# Reading nanobody variants against FliT

The target is the flagellar protein FliT from Aquaspirillaceae.

Target sequence: MSEGAFADWLAVLTLAQQAHEAVSQADWDTFLQLEDQYFSALAATQARPVNIASLDADRHEAFTQLVQQVIDLHQETALLAEGYRNQLADELALTSNQGRLLKLYK

Starting nanobody, numbered sequentially along the chain: EVQLVESGGGLVQPGGSLTLSCAASGFTVSTAINAWYRQAPGKKRELVAFILPSGAALYMDSVKGRFTISRDNAKNSVYLQMNSLRAEDTAVYYCAALDVRRAEVSWGQGTLVTVSS

In silico complex, binder last:
């Protein structure tokens, strides 16, 4: 069953769920591959906007909740990804300090 | 750097009206999903309305027909017009922006709306 721009938003939700799972498991290779697909899918929803005036009440509610889920997943994924980037930066700083100390003792 | 600043909250009587404003800097509102959330005392933060980059506006059932979200690209601002206010609309209202090309979600500081006799 195809719902046009509804189908486009369902593809976005699927990619958002997959990206969230990847970042939750620290699978950065998968996350980076999904990121391009996710933003391409989002662009498709802009090129073919949902005609919200044509939706009955049940479909309007379903679409609103679908987009809300996408927003929520994007936010959680961004927080997890930022946490990882911060952890990596701390590890690199520690490694740099260890290297500096080793040179001092040589 | 991205900033969102809400304003326009206050005390209003039931049946009254209020306009909330969200001034954005550091990004262009027309390229983002802009949303209003609210958090009532003792409840979790909930989505109220959002506007897509296309201009499509969507509302939760509890506010449909009473609230209108809009965007002014020239002022780089998002608005929430609240009419026919009820006691259950009492909450801290937050604007949020999700730029579809960035992982970061940006939030404002919140503005309190109190609907009381």
């Amino acid at each position: 069953m195809s719902e046009g721009a509804f189908a486009d938003w369902l593809a976005v939700l699927t990619l958002a769920q997959q990206a969230h799972e990847a970042v939750s498991q620290a699978d950065w290779d998968t996350f980076l591959q999904l990121e391009d697909q996710y933003f391409s899918a989002l662009a498709a929803t802009q090129a073919r906007p949902v005609n919200i005036a044509s939706l009955d009440a049940d479909r309007h509610e379903a679409f609103t909740q679908l987009v809300q889920q996408v927003i929520d997943l994007h936010q959680e994924t961004a927080l997890l990804a930022e946490g990882y980037r911060n952890q990596l930066a701390d590890e690199l700083a520690l490694t740099s300090n260890q290297g500096r100390l080793l040179k001092l003792y040589k | 750097e991205v900033q969102l600043v809400e304003s326009g909250g206050g005390l209003v009587q039931p049946g009254g009206s209020l306009t909330l404003s969200c001034a954005a800097s550091g990004f262009t509102v027309s390229t983002a999903i802009n949303a209003w959330y609210r958090q009532a005392p003792g409840k979790k933060r909930e989505l109220v309305a959002f506007i897509l980059p296309s201009g499509a506006a969507l509302y939760m059932d509890s506010v449909k027909g009473r609230f209108t979200i809009s965007r002014d690209n020239a002022k780089n601002s998002v608005y929430l017009q609240m009419n026919s206010l009820r006691a259950e609309d009492t909450a801290v209202y937050y604007c949020a922006a999700l730029d579809v090309r960035r992982a970061e979600v940006s939030w404002g500081q919140g503005t309190l709306v109190t609907v009381s006799s």

All structures and binding outcomes here are predictions, with no laboratory measurements behind them.

## The CDR2 loop

What happens when the binder takes two polar replacements together, Leu52→Asn and Leu58→Gln?

Result: Predicted binding is reduced, so the starting sequence remains the working design. Binder Leu52 originally rests against target Trp9 and Phe63, and binder Leu58 against target Ile52, His60 and Phe63. The variant cannot be placed reliably on the target. Amides probably suit this largely nonpolar patch poorly, though neither replacement can be blamed alone.

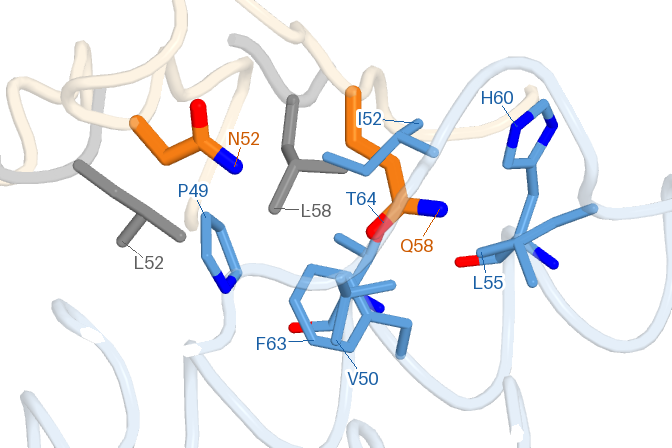
Leu52→Asn and Leu58→Gln, with old side chains in gray, new ones in orange, and target residues including Ile52, His60 and Phe63 in blue. Throughout, dashed lines are the polar contacts of just the one model drawn; the text goes by what most predictions agree on, which may be fewer bonds.

How does the binder fare with Leu58→Ile, which keeps the size of the side chain but moves its branch?

Result: This variant is predicted to bind worse and is set aside. Leucine meets target Ile52, His60 and Phe63, while isoleucine yields no dependable model of the complex. Since both are hydrophobic, shape appears to matter here.

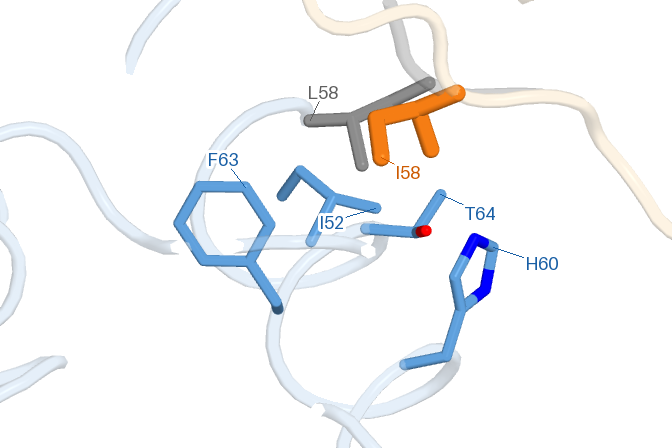
Leu58→Ile beside target Ile52, His60, Phe63 and Thr64.

## CDR3 and the middle of CDR2

What does removing a methyl group from CDR3 with Ala103→Gly do?

Result: It is predicted to impair binding, and alanine stays. Binder Ala103 makes a backbone hydrogen bond to target His74, whereas the variant's placement is uncertain. Glycine could form the same bond, so its extra flexibility is a plausible cause.

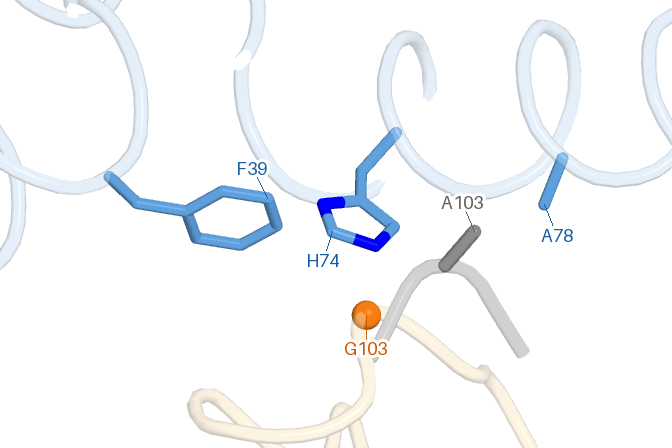
Ala103→Gly laid onto the earlier design's pose, near target Phe39, His74 and Ala78.

Farther along CDR3, how does the longer, polar side chain of Val105→Gln compare?

Result: Predicted binding is improved, and Gln105 joins the working design. Valine lies against target Gln75, while glutamine reaches target Leu79. Its reach or its polarity may suit this partly polar stretch of helix.

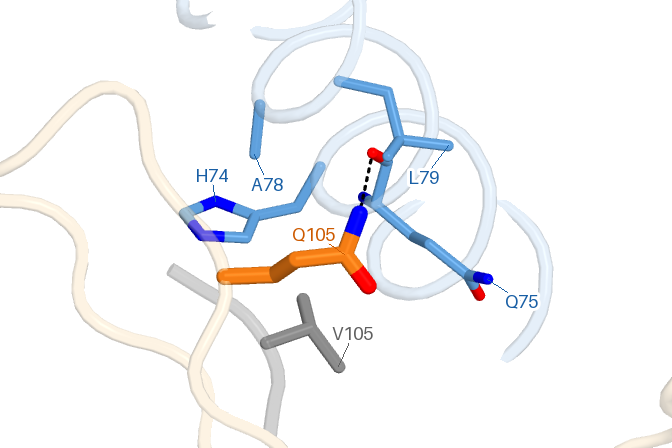
Val105→Gln alongside target His74, Gln75, Ala78 and Leu79.

What follows from Ser54→Ile, which makes a small CDR2 residue larger and hydrophobic?

Result: The replacement is predicted to be harmful and is dropped. Serine sits against Pro49 in a target loop, and no trustworthy arrangement emerges with isoleucine. There may be too little room for a branched side chain.

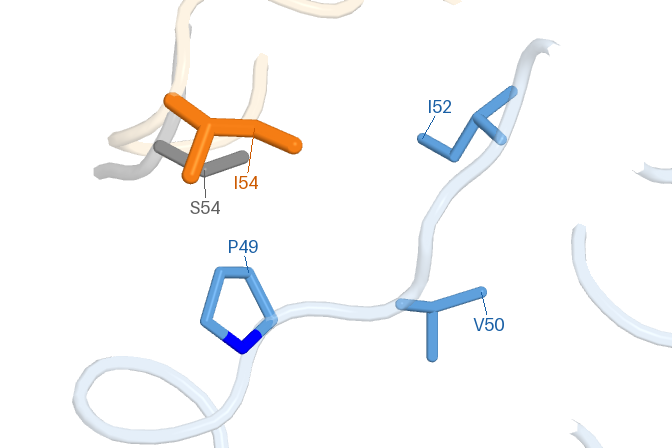
Ser54→Ile near target Pro49, Val50 and Ile52.

What difference does one more carbon make in CDR3, with Val100→Leu?

Result: It is predicted to boost binding, so Leu100 is carried forward. Both side chains touch target Leu42. Elsewhere, binder Leu58 gains contact with target Thr64, and binder Pro53 leaves target Gln46. Leucine may fill the nonpolar space more fully, although the contacts alone do not establish that.

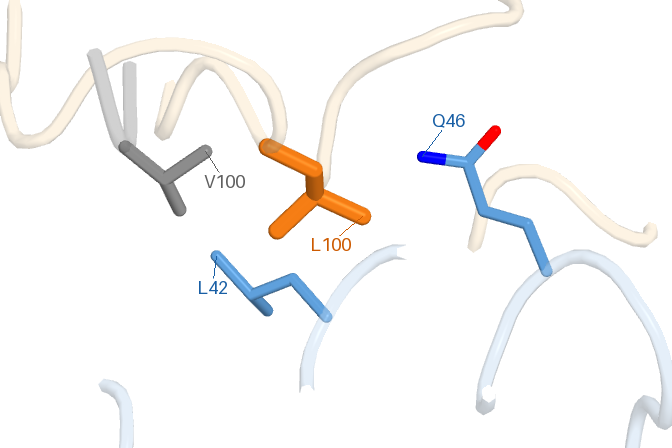
Val100→Leu near target Leu42 and Gln46, with the old binder laid onto the new pose.

How does the binder respond to losing a charged CDR3 side chain through Arg102→Gly?

Result: Predicted binding is reduced, and arginine is retained. Either residue only grazes target Phe39, but in the variant, binder Trp107 loses its contact with target Gln75. The effect could be indirect, with glycine loosening the loop. A residue can matter even when it makes little contact itself.

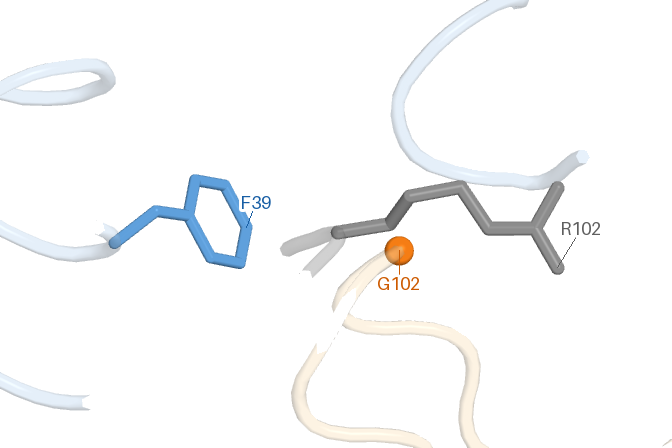
Arg102→Gly next to target Phe39.

Back in CDR2, what comes of adding bulk with Ala56→Ile?

Result: Predicted binding is essentially unchanged, and the working design keeps alanine. Both residues lean on target Ile52. Binder Pro53 and Leu58 pick up target Gln46 and Val67, respectively, and binder Gln105 gains a hydrogen bond to target Gln75, while binder Phe50 loses target Thr64. New contacts need not add up to an advantage.

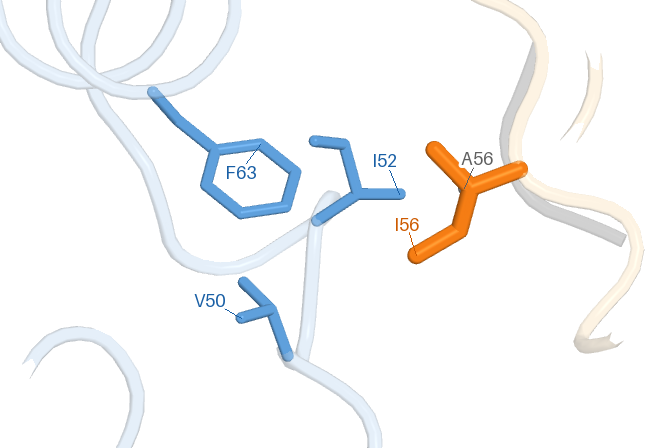
Ala56→Ile among target Val50, Ile52 and Phe63.

## Binder position 50 and CDR3

What if Phe50→Thr exchanges an aromatic ring in CDR2 for a small polar group?

Result: The exchange is predicted to diminish binding and is not kept. Phenylalanine spans target Thr64, Val67 and Ile71 along one face of a helix, and threonine reaches only Ile71. The lost coverage apparently outweighs new contacts from binder Pro53 to target Gln46 and from binder Leu58 to target Val67.

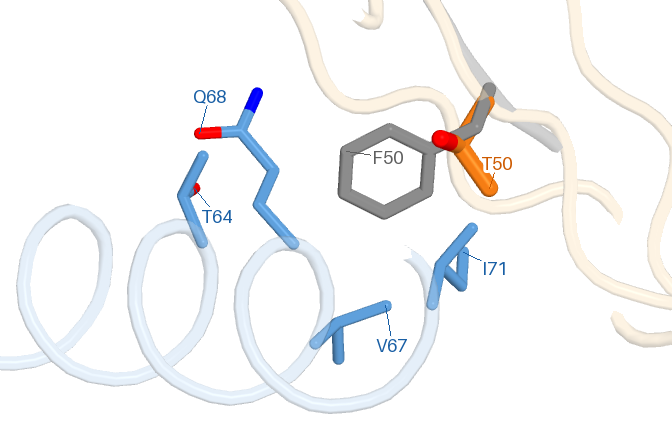
Phe50→Thr facing target Thr64, Val67, Gln68 and Ile71.

How do Leu98→Asn and Leu100→Trp fare together in CDR3?

Result: The variant is predicted to bind far worse, so both leucines stay. In the working design, Leu98 meets target His74 and Leu100 meets target Leu42, but the variant has no reliable binding geometry. Lost hydrophobic packing at 98, crowding at 100, or both could be responsible.

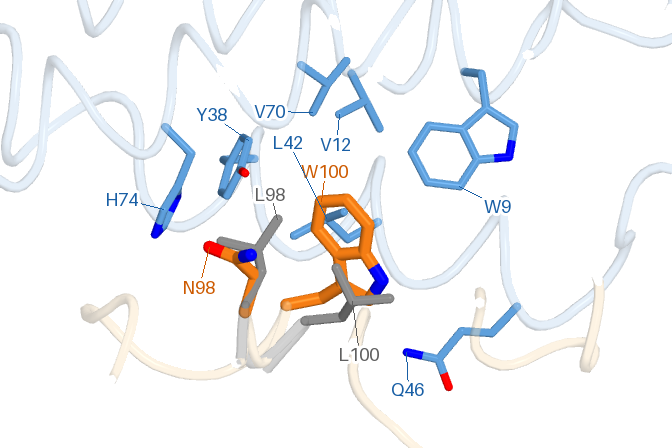
Leu98→Asn and Leu100→Trp laid onto the earlier design's pose, near target Trp9, Tyr38, Leu42, Val70 and His74.

What does a larger aromatic side chain do in CDR2, with Phe50→Trp?

Result: Predicted binding is sharply reduced, and phenylalanine remains. Its single ring covers target Thr64, Val67 and Ile71, whereas the tryptophan complex is too uncertain to read contacts from. The double ring is probably too big for this space.

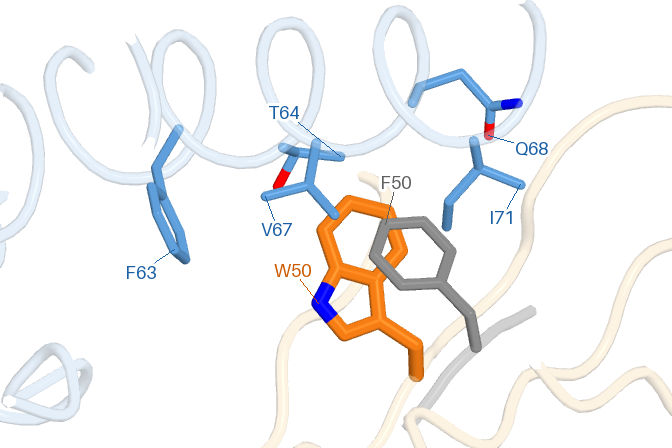
Phe50→Trp beside target Phe63, Thr64, Val67, Gln68 and Ile71.

In CDR3, what is the effect of Gln105→Thr, which trades an amide for a hydroxyl on a shorter side chain?

Result: It is predicted to improve binding greatly, and Thr105 enters the working design. Glutamine by now rests against target His74 and Gln75. Threonine forms hydrogen bonds to both and still packs against Gln75. Binder Leu58, Leu98 and Leu100 gain contacts with target Ile52, Gln75 and His74, respectively, although binder Trp107 loses target Gln75. Threonine is shaped much like the original valine, which suggests that a hydroxyl held close to the backbone is what suits this site.

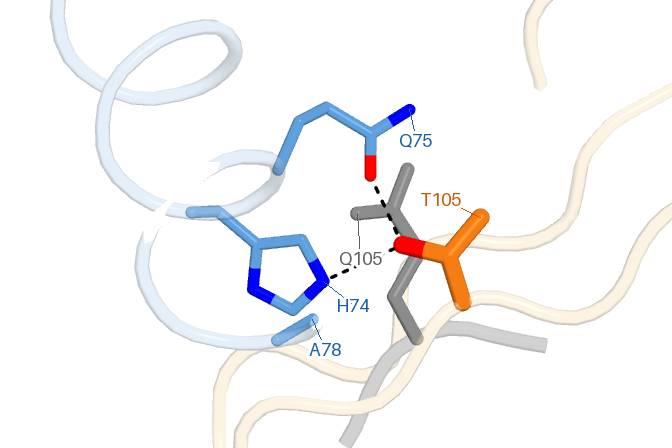
Gln105→Thr next to target His74, Gln75 and Ala78.

How does Phe50→Leu compare, leaving this CDR2 position hydrophobic but without a ring?

Result: The replacement is predicted to be very harmful and is discarded. Phenylalanine now touches target Val67 and Ile71, and leucine keeps only Val67. Binder Leu58 trades target Ile52 for Val67, while binder Thr105 and the backbone of binder Glu104 lose hydrogen bonds to target His74. Taken with threonine and tryptophan, this points to a preference for phenylalanine's particular size and flat shape.

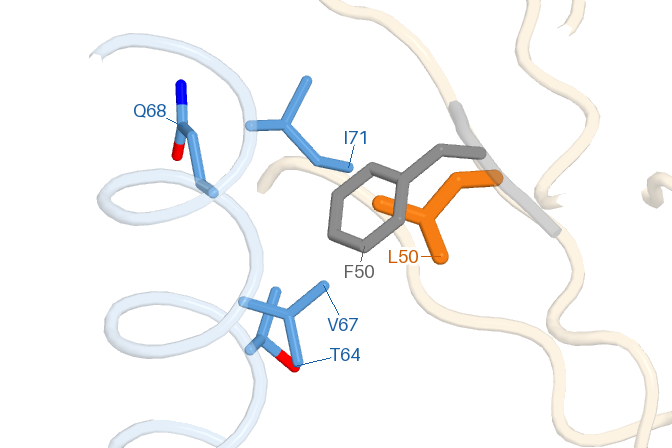
Phe50→Leu opposite target Thr64, Val67, Gln68 and Ile71.

## Binder positions 58, 98 and 32

What happens when Leu58→Glu brings a negative charge into CDR2?

Result: It is predicted to impair binding severely, so leucine stays. Leucine contacts target Ile52, Phe63 and Thr64. Glutamate keeps only the Thr64 packing and forms hydrogen bonds to target His60 and Thr64. Binder Leu100 and Trp107 gain target Gln46 and Gln75, respectively, but binder Tyr37 and Leu98 lose their hold on Gln75, and the salt bridge from binder Lys64 to target Glu61 disappears. The new hydrogen bonds probably cannot repay the cost of putting a charge beside a hydrophobic patch.

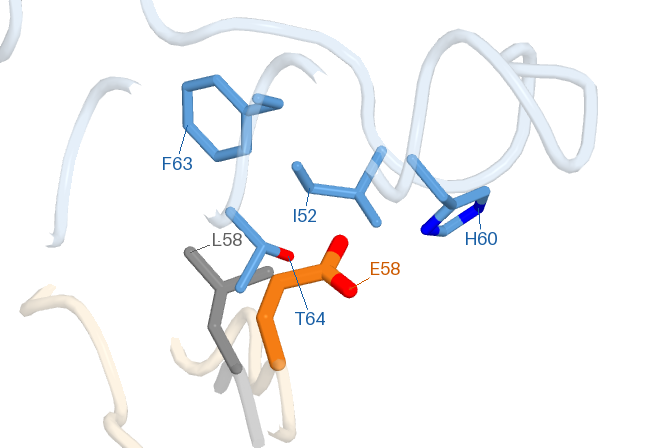
Leu58→Glu amid target Ile52, His60, Phe63 and Thr64.

What does a small hydroxyl side chain do in CDR3 when introduced by Leu98→Ser?

Result: Predicted binding is greatly reduced, leaving the working design as it is. Leucine lies against target Ile71, His74 and Gln75, which serine scarcely reaches. Binder Thr105 loses its hydrogen bonds to the latter two, and binder Lys64 its salt bridge. Binder Asp99 and Leu100 gain backbone hydrogen bonds to target His74 and Tyr38, respectively, and Leu100 meets target Trp9, but these seem not to make up for the missing nonpolar bulk.

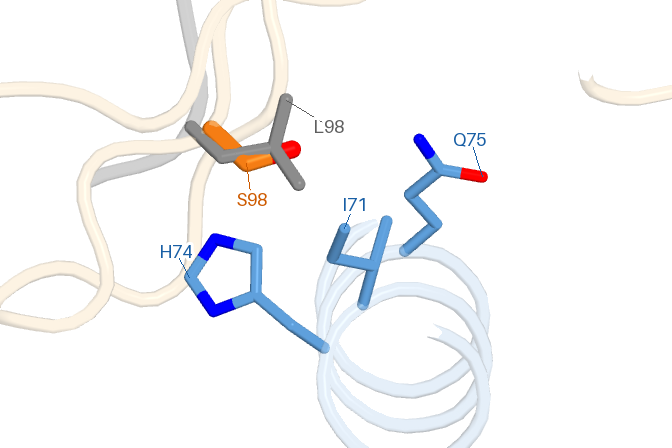
Leu98→Ser facing target Ile71, His74 and Gln75.

How does shortening a CDR2 side chain with Leu58→Val turn out?

Result: This variant is predicted to bind much worse and is not adopted. Valine keeps target Phe63 and Thr64 but no longer touches target Ile52. Binder Pro53 gains target Gln46, and binder Lys64 loses its salt bridge to target Glu61. Together with the isoleucine result, this suggests that both leucine's length and its branching pattern count.

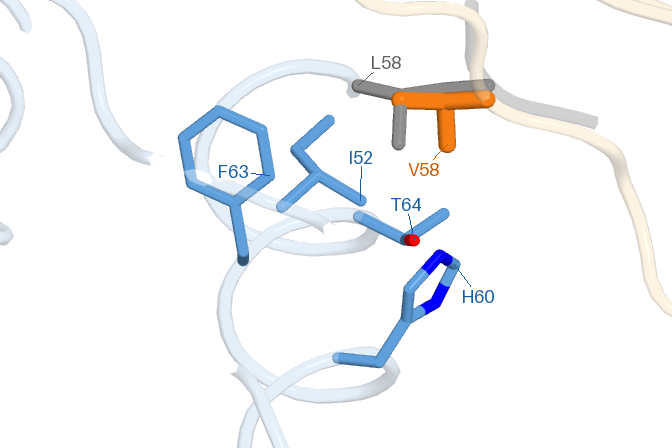
Leu58→Val near target Ile52, His60, Phe63 and Thr64.

What comes of pairing Ala32→Val in CDR1 with Leu98→Ile in CDR3?

Result: The pair is predicted to be helpful, and both replacements are kept. Neither residue at 32 touches the target steadily. At 98, leucine contacts target Ile71, His74 and Gln75, and isoleucine only Ile71. Binder Asp99 gains a backbone hydrogen bond to target His74 as binder Glu104 and Thr105 lose their bonds to it. Binder Leu100 adds packing with target Trp9 and a backbone hydrogen bond to target Tyr38, while binder Lys64 loses its salt bridge.

Many of these shifts also accompany Leu98→Ser, so they do not explain the outcome. Keeping hydrophobic bulk against target Ile71 may matter, and binder Val32 may support the loops from within, but neither replacement can be credited separately.

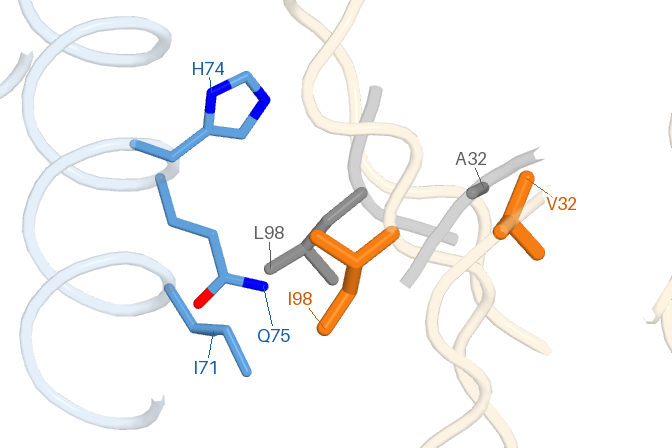
Ala32→Val and Leu98→Ile, shown with target Ile71, His74 and Gln75.

## The whole interface

The best design overall carries Ala32→Val, Leu98→Ile, Val100→Leu and Val105→Thr, and is predicted to bind far better than the starting nanobody.

Final sequence: EVQLVESGGGLVQPGGSLTLSCAASGFTVSTVINAWYRQAPGKKRELVAFILPSGAALYMDSVKGRFTISRDNAKNSVYLQMNSLRAEDTAVYYCAAIDLRRAETSWGQGTLVTVSS

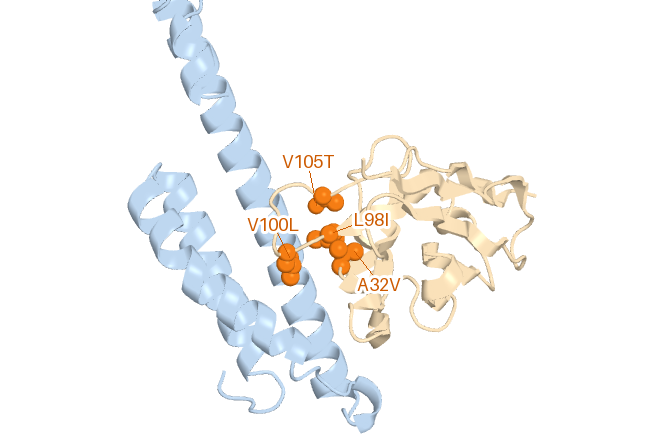
The final complex, with the target in pale blue, the binder in pale orange, and side chains that differ from the start as orange spheres.

The predictions favor a binder that meets FliT's helices with closely fitted hydrophobic side chains. In CDR2, that means Phe50 across target Thr64, Val67 and Ile71, and Leu58 against target Ile52, Phe63 and Thr64. Binder Leu52 covers target Trp9 and Phe63, though it is never varied alone. Serine is preferred to isoleucine at binder position 54, while position 56 accepts alanine or isoleucine.

In CDR3, the predictions favor a branched hydrophobic residue at 98 against target Ile71, and leucine at 100 among target Trp9, Leu42, Val70 and His74. Position 105 does best with threonine, short and polar, within hydrogen-bonding reach of target Gln75. The loop's backbone adds hydrogen bonds to target Tyr38 and His74.

They argue against glycine at binder positions 102 and 103, against polar or charged residues at 50, 58 and 98, and against reshaping Phe50 or Leu58, where even conservative replacements are predicted to diminish binding.